An arginine on one of the target's helices is the most distinctive residue of this site, a long, positively charged side chain beside a patch of leucines and alanines. The target is an RNA polymerase sigma-70 region 2 domain-containing protein from Amnibacterium flavum, and the binder is a 94-residue minibinder.

Target sequence: MIRVSLRRVAPVPGRVLPHQPLDQLVVLIADGNRAALSQFYDRTAPRVLALVRGSLADDRHCESIAEAVFLEVWRNAGRYDPRAGEPLAWVLTLAREEVTARLSDSERNNGSPTR

Starting binder: SLEKKFKKILKKMTKKQKKEFKKIAKKNGLTLEEFKKLVEELDNAGPEAEKEKKIFSVEQDMLEDALENGASDEEIEALMQLLVQDIVEFKKSQ

The predicted pose of the binder on its target:
């Protein structure tokens, strides 16, 4: 429970607990907690990668798209509104947006250089 | 077909899960019947919606797999929210 480096009379606010609810992880990520980002990644990345890989014909960019998604999580956790939906739905919406952008770029590139 | 796949998904849902899906759809201004009609419309949409159809089909596969494998209520509800969001966005583009 207690982190090795932090021991006080009361538990330190903002510690990342095992099996922390995802919405609490997003709050901690917004406060700059890297351990919370790591737990959020571990619990959501399989679903993010399933969406990305299922949506693209070409696997070459799936990891970079997933990296972009979690960079957006890091940057935008303070904008997450738990009343609008679940954190997993939120990160999957970010993934959908990245995939959509990638598919549009792929279409332009395929039609451009040789015609 | 998106419509056939959604019918299969509905059959795999428990009564509690169907109630939760209807609640999520209602929060977004849709009855279940309106949602099903929009899925049919997306299924029949032309080439301009191919990206939307592909992504929606993947999301349906993810929800179907979550239901079959007994995923947590939290994961199942998140995937339900994703499907509803996609249909709301499709409706707005009409």
């Amino acid at each position: 429970m207690i982190r090795v480096s932090l021991r006080r009379v009361a538990p330190v606010p903002g510690r990342v607990l095992p099996h922390q609810p995802l919405d609490q992880l997003v709050v901690l990520i917004a406060d700059g907690n890297r351990a919370a980002l790591s737990q959020f990644y571990d619990r959501t990345a399989p679903r993010v990668l399933a969406l990305v890989r299922g949506s693209l014909a070409d696997d070459r960019h799936c990891e970079s798209i997933a990296e972009a998604v979690f960079l957006e999580v890091w940057r935008n956790a303070g904008r997450y509104d738990p009343r609008a939906g679940e954190p997993l739905a939120w990160v999957l919406t970010l993934a959908r947006e990245e995939v959509t952008a990638r598919l549009s770029d792929s279409e332009r590139n395929n039609g451009s250089p040789t015609r | 077909s998106l419509e056939k796949k959604f019918k299969k998904i509905l059959k795999k849902m428990t009564k509690k899960q169907k109630k939760e899906f209807k609640k999520i759809a209602k929060k977004n201004g849709l009855t279940l019947e309106e949602f099903k009609k929009l899925v049919e419309e997306l299924d029949n949409a032309g080439p301009e919606a191919e990206k939307e159809k592909k992504i929606f089909s993947v999301e349906q596969d993810m929800l179907e797999d979550a239901l079959e494998n007994g995923a947590s209520d939290e994961e199942i509800e998140a995937l339900m929210q994703l499907l509803v969001q996609d249909i709301v966005e499709f409706k707005k583009s009409q």

Every structure and outcome here comes from computation, and none has been measured.

That arginine is R47. The binder's fourth and fifth helices cover the neighboring patch, which includes target A50, L51, L88, A89 and L92, and reach a second arginine, R96. Each candidate is made from the working design, the best so far, and compared with it.

## Candidate 1: E74Q+L82E

Binder E74 lies near the like-charged target E86, while binder L82 rests against target L92 and T93. The calculation strongly disfavors this pair, and no reliable pose emerges. Burying a carboxylate against a leucine is a plausible cost, although the two replacements cannot be separated.

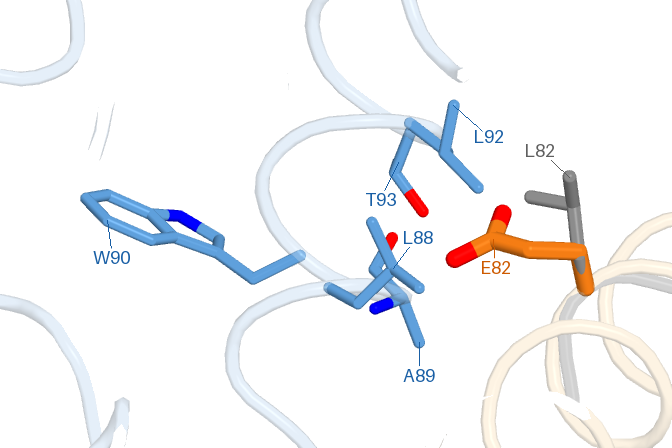
L82E, overlaid on the earlier pose near target A89, L92 and T93, with the old side chain gray, the new one orange and target residues blue. These views use one predicted model apiece and draw its polar contacts as dashes; the discussion ignores those that don't recur across predictions.

## Candidate 2: E75Q

Binder E75 forms a salt bridge with target R47 and leans on L88. The candidate is a much poorer predicted binder, with no dependable placement on the target. Glutamine keeps nearly the same shape but lacks the charge, which suggests that the charge is what matters.

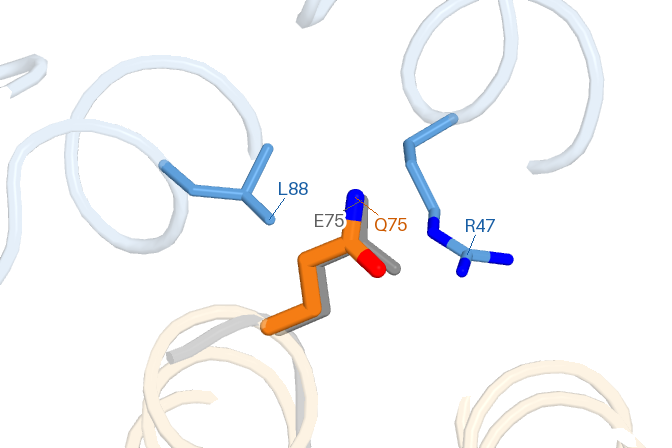
E75Q with target R47 and L88.

## Candidate 3: E74L+L82M

Leucine replaces the binder glutamate near target E86, and methionine replaces the leucine touching target L92 and T93. By the score this is far inferior, and the pose is uncertain. Methionine may fit poorly despite being nonpolar, or losing E74 may hurt, since Candidate 1 loses it too.

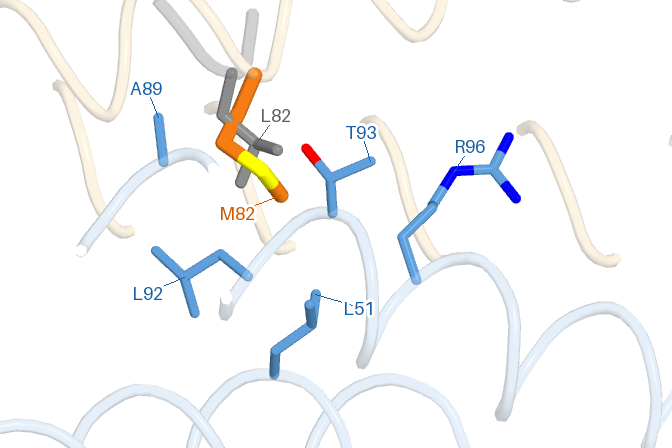
L82M with target A89, L92, T93 and R96.

## Candidate 4: E74S+E75M

Both adjacent binder glutamates change, one near target E86 and the other touching R47 and L88. The result is heavily disfavored by the calculation and cannot be placed with confidence. Losing the salt bridge could be explanation enough, though the serine's share is unknown.

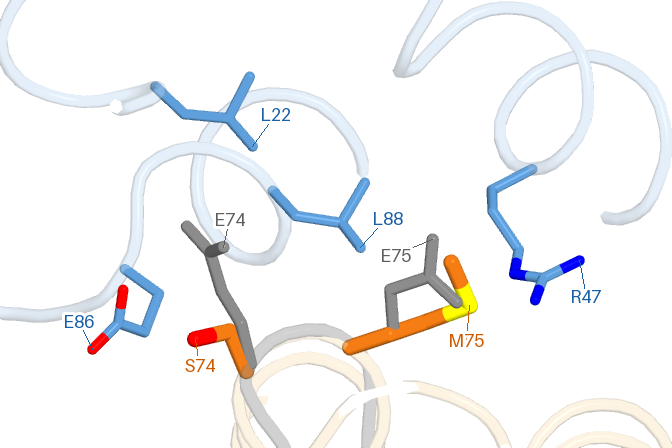
E74S+E75M, overlaid on the earlier pose, with target R47, E86 and L88.

## Candidate 5: E75F

An aromatic ring takes the place of the binder carboxylate beside target R47 and L88. This gives a far poorer predicted binder with no trustworthy pose. Phenylalanine can in principle stack on arginine and cover leucine, but that apparently cannot substitute for the charge pair.

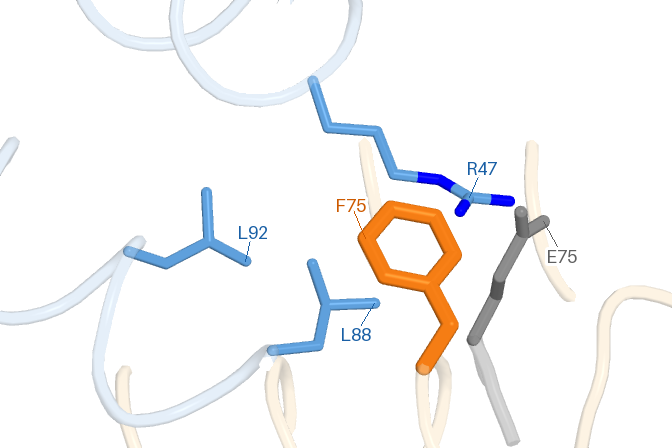
E75F with target R47, L88 and L92.

## Candidate 6: E75K

This replacement reverses the charge of the binder residue that pairs with target R47 and touches L88. It is greatly inferior by the score, again without a settled pose. Lysine would repel the arginine, but neutral residues fare badly too, so the missing negative charge is the likely common cause.

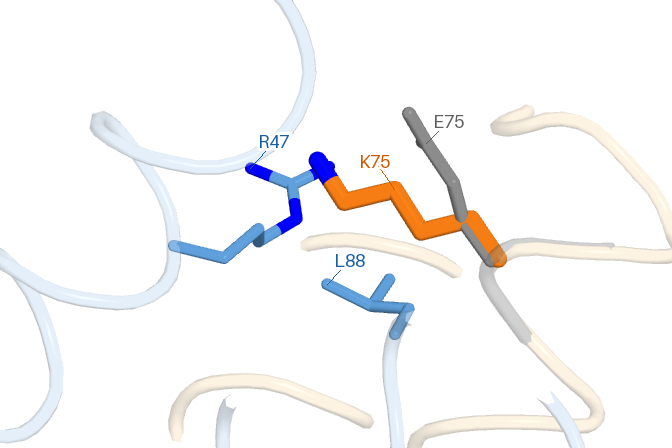
E75K, overlaid on the earlier pose, with target R47 and L88.

## Candidate 7: E59M+D86E

Binder E59 only grazes target L51 and R96, while binder D86 lies against R96 and makes a salt bridge with it. The calculation favors the pair, and it becomes the working design.

M59 now packs against target L51 and R96. Binder E86 keeps the salt bridge without the packing, binder I55 loses touch with R96, and binder E74 no longer sits close to target E86. Methionine probably suits the leucine and the arginine's hydrocarbon stem better than glutamate does, but either replacement could supply the gain.

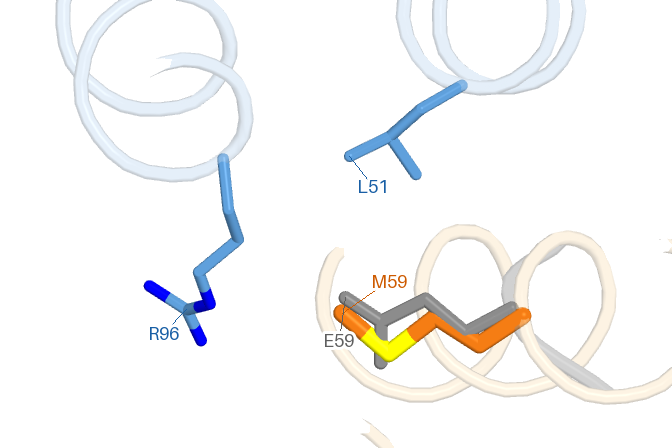
E59M with target L51 and R96.

## Candidate 8: Q81S+Q85W

In the working design, binder Q81 brushes target A84 and A89, and binder Q85 hydrogen-bonds to T93. The score is about level, so neither replacement is kept.

S81 hardly reaches target A89, while W85 lies against T93 and R96. Binder I55 also gains contact with R96, and L82 with T93. The added packing may simply offset the lost hydrogen bond.

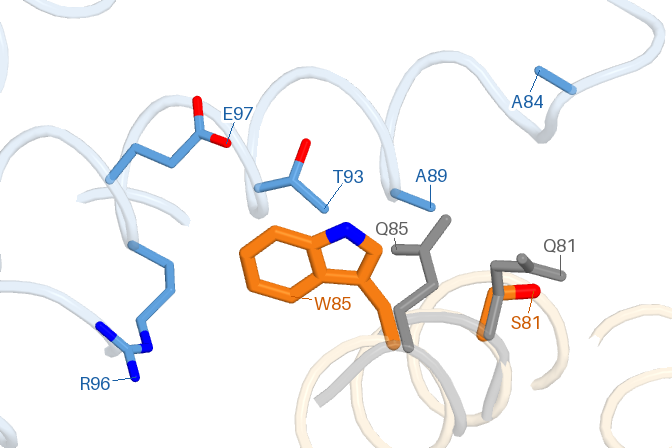
Q81S+Q85W with target A84, A89, T93, R96 and E97.

## Candidate 9: V58A+E89M

Binder V58 sits against target L51 and G54, whereas binder E89 has no consistent partner. This is a better predicted binder, and both replacements carry forward.

A58 touches only G54, M89 settles against target R96, and binder I55 regains its contact with that arginine. A small residue facing glycine may let the helices approach closely, and methionine may help cover the arginine's stem. Neither effect is isolated.

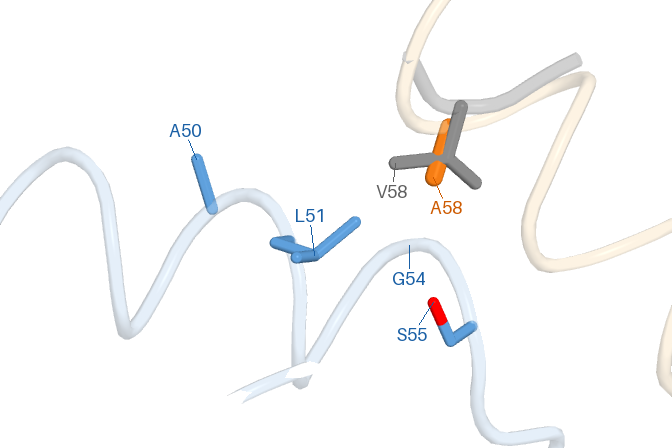
V58A with target A50, L51, G54 and S55.

## Candidate 10: A78W+L82A

Binder A78 fits against target L88 and A89, and binder L82 against L92. Enlarging one and shrinking the other is sharply disfavored by the calculation, leaving no credible pose. Tryptophan may be too bulky for the space alanine occupies, though the shorter residue at 82 could contribute.

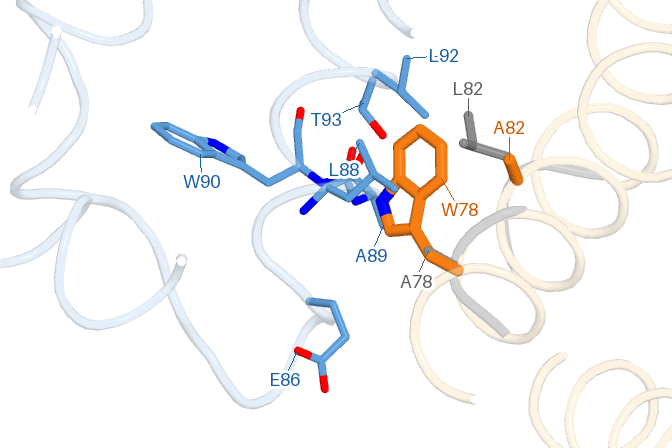
A78W+L82A, overlaid on the earlier pose, with target L88, A89, L92 and T93.

## Candidate 11: L82A

Here only the binder leucine touching target L92 is shortened. The candidate is inferior by the score. A82 scarcely reaches L92, and new packing of binder E86 on target R96 does not make up for it. Alanine probably leaves a gap. The loss is milder than in Candidate 10, which implicates A78W in the extra damage there.

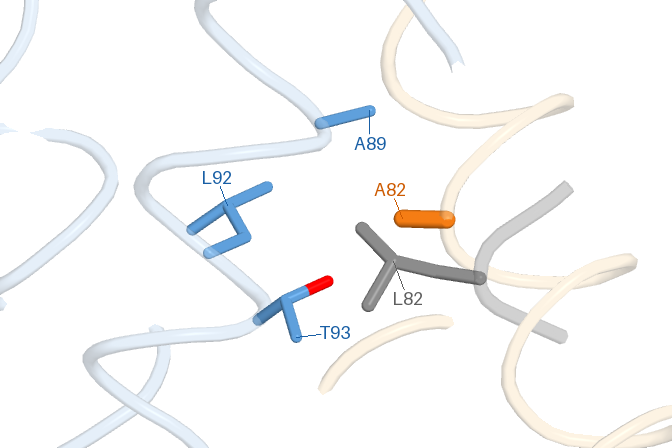
L82A with target A89, L92 and T93.

## Candidate 12: K54N+E75Q

Binder K54 rests on target S55 and L56, and binder E75 touches L88 and R47, keeping its salt bridge to the latter. A much poorer predicted binder results, with no reliable pose. E75Q alone had this effect earlier, so little can be inferred about K54N.

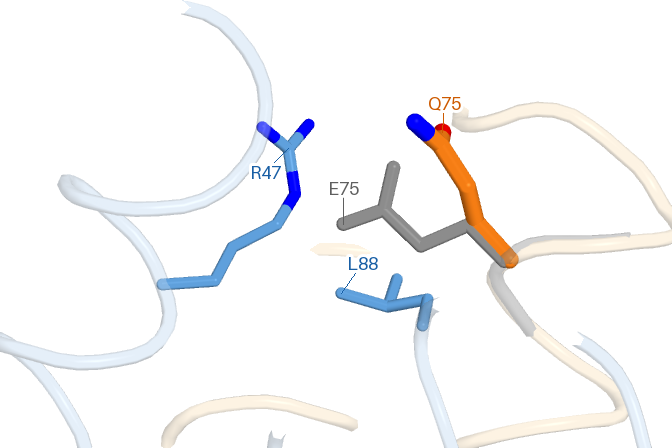
E75Q, overlaid on the earlier pose, with target R47 and L88.

## Candidate 13: E86P

Binder E86, in the fifth helix, holds a salt bridge to target R96. The calculation disfavors proline by a wide margin. P86 still touches R96 but cannot pair with its charge. Proline also lacks the backbone NH that a helix needs, so distortion may add to the loss.

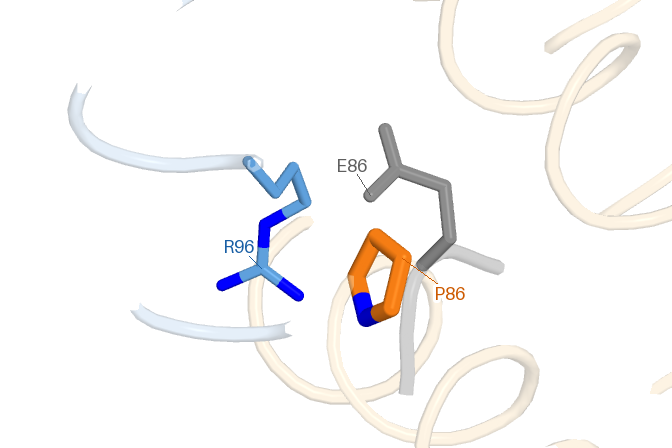
Binder E86P with target R96.

## Candidate 14: E77K

Binder E77 makes no lasting contact with the target. The lysine version is superior by the score and becomes the working design.

K77 lies along target E86, a loop residue, and forms a salt bridge with it. Binder A78 now touches that glutamate too, and binder Q81 hydrogen-bonds to its backbone. Complementary charge probably draws loop and helix together.

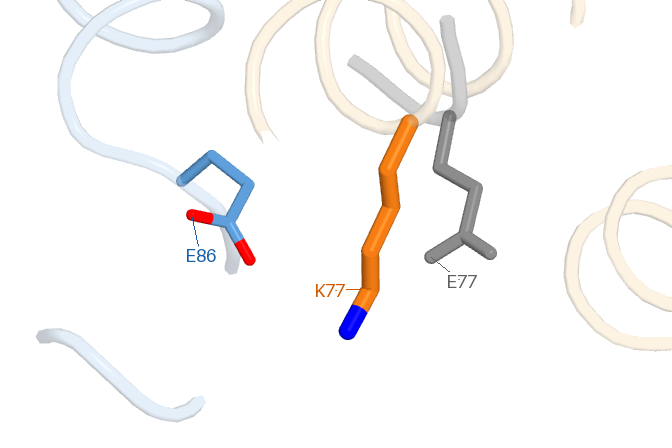
E77K with target E86.

## Candidate 15: M62L

Binder M62 nestles among target R47, A50, L51 and L92. The calculation has no real preference, so methionine stays. L62 keeps these contacts apart from A50, while binder M89 loses touch with target R96. Either nonpolar side chain appears to fill the space adequately.

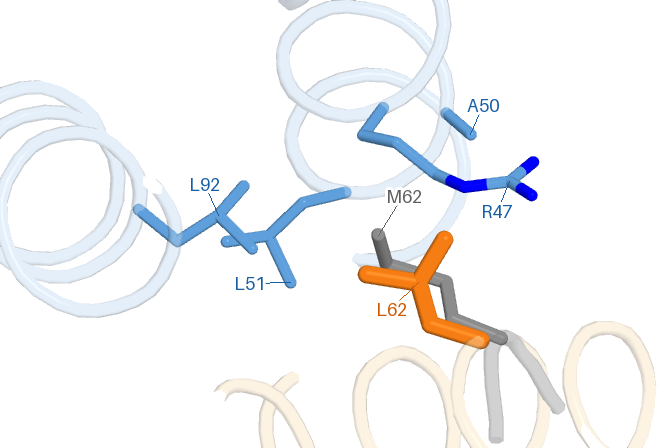
M62L with target R47, A50, L51 and L92.

## Candidate 16: L82V

Valine replaces the binder leucine that contacts target L92. This makes a better predicted binder, and the replacement is kept.

V82 meets both target A89 and L92, although binder K54 loses contact with target L56. Given the result for alanine, the position seems to suit an intermediate size, large enough to reach L92 yet compact enough to sit snugly beside A89.

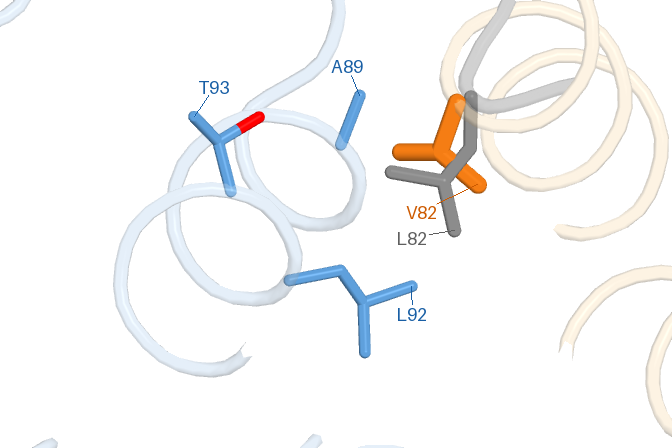
L82V with target A89, L92 and T93.

## What the target wants

Candidate 16 is the best design overall, carrying V58A+E59M+E77K+L82V+D86E+E89M. It is a far better predicted binder than the start, and its interface is modelled with confidence.

Final binder: SLEKKFKKILKKMTKKQKKEFKKIAKKNGLTLEEFKKLVEELDNAGPEAEKEKKIFSAMQDMLEDALENGASDEEIKALMQVLVQEIVMFKKSQ

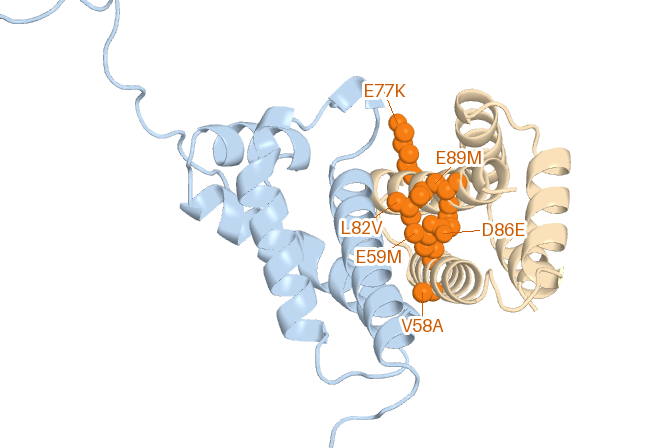
The final complex, with the target pale blue, the binder pale orange and side chains that differ from the start as orange spheres.

The predictions favor matched charges around a closely fitted nonpolar center. Binder position 75 needs glutamate facing target R47, which binder D65 also engages in the final model. An acid at binder 86 pairs with target R96, and lysine at binder 77 with target E86.

In the center, the calculation favors valine at binder 82 and accepts methionine or leucine at 62. Alanine suits binder 78, against target L88 and A89. Alanine at binder 58, facing target G54, and methionines at 59 and 89, beside target R96, belong to favored pairs whose members were never tested alone.

Further contacts complete the modelled interface. Binder I55 lies on target R96 and V99, binder K51 meets target L103 and S104, and binder Q81 and Q85 hydrogen-bond to the backbone of target E86 and to T93, respectively.

The predictions argue against removing the negative charge at binder 75, placing proline at 86, shrinking 82 to alanine and, less directly, putting a bulky ring at 78. Glutamate or methionine at 82 also warrants caution, though each was tried only alongside a replacement of E74.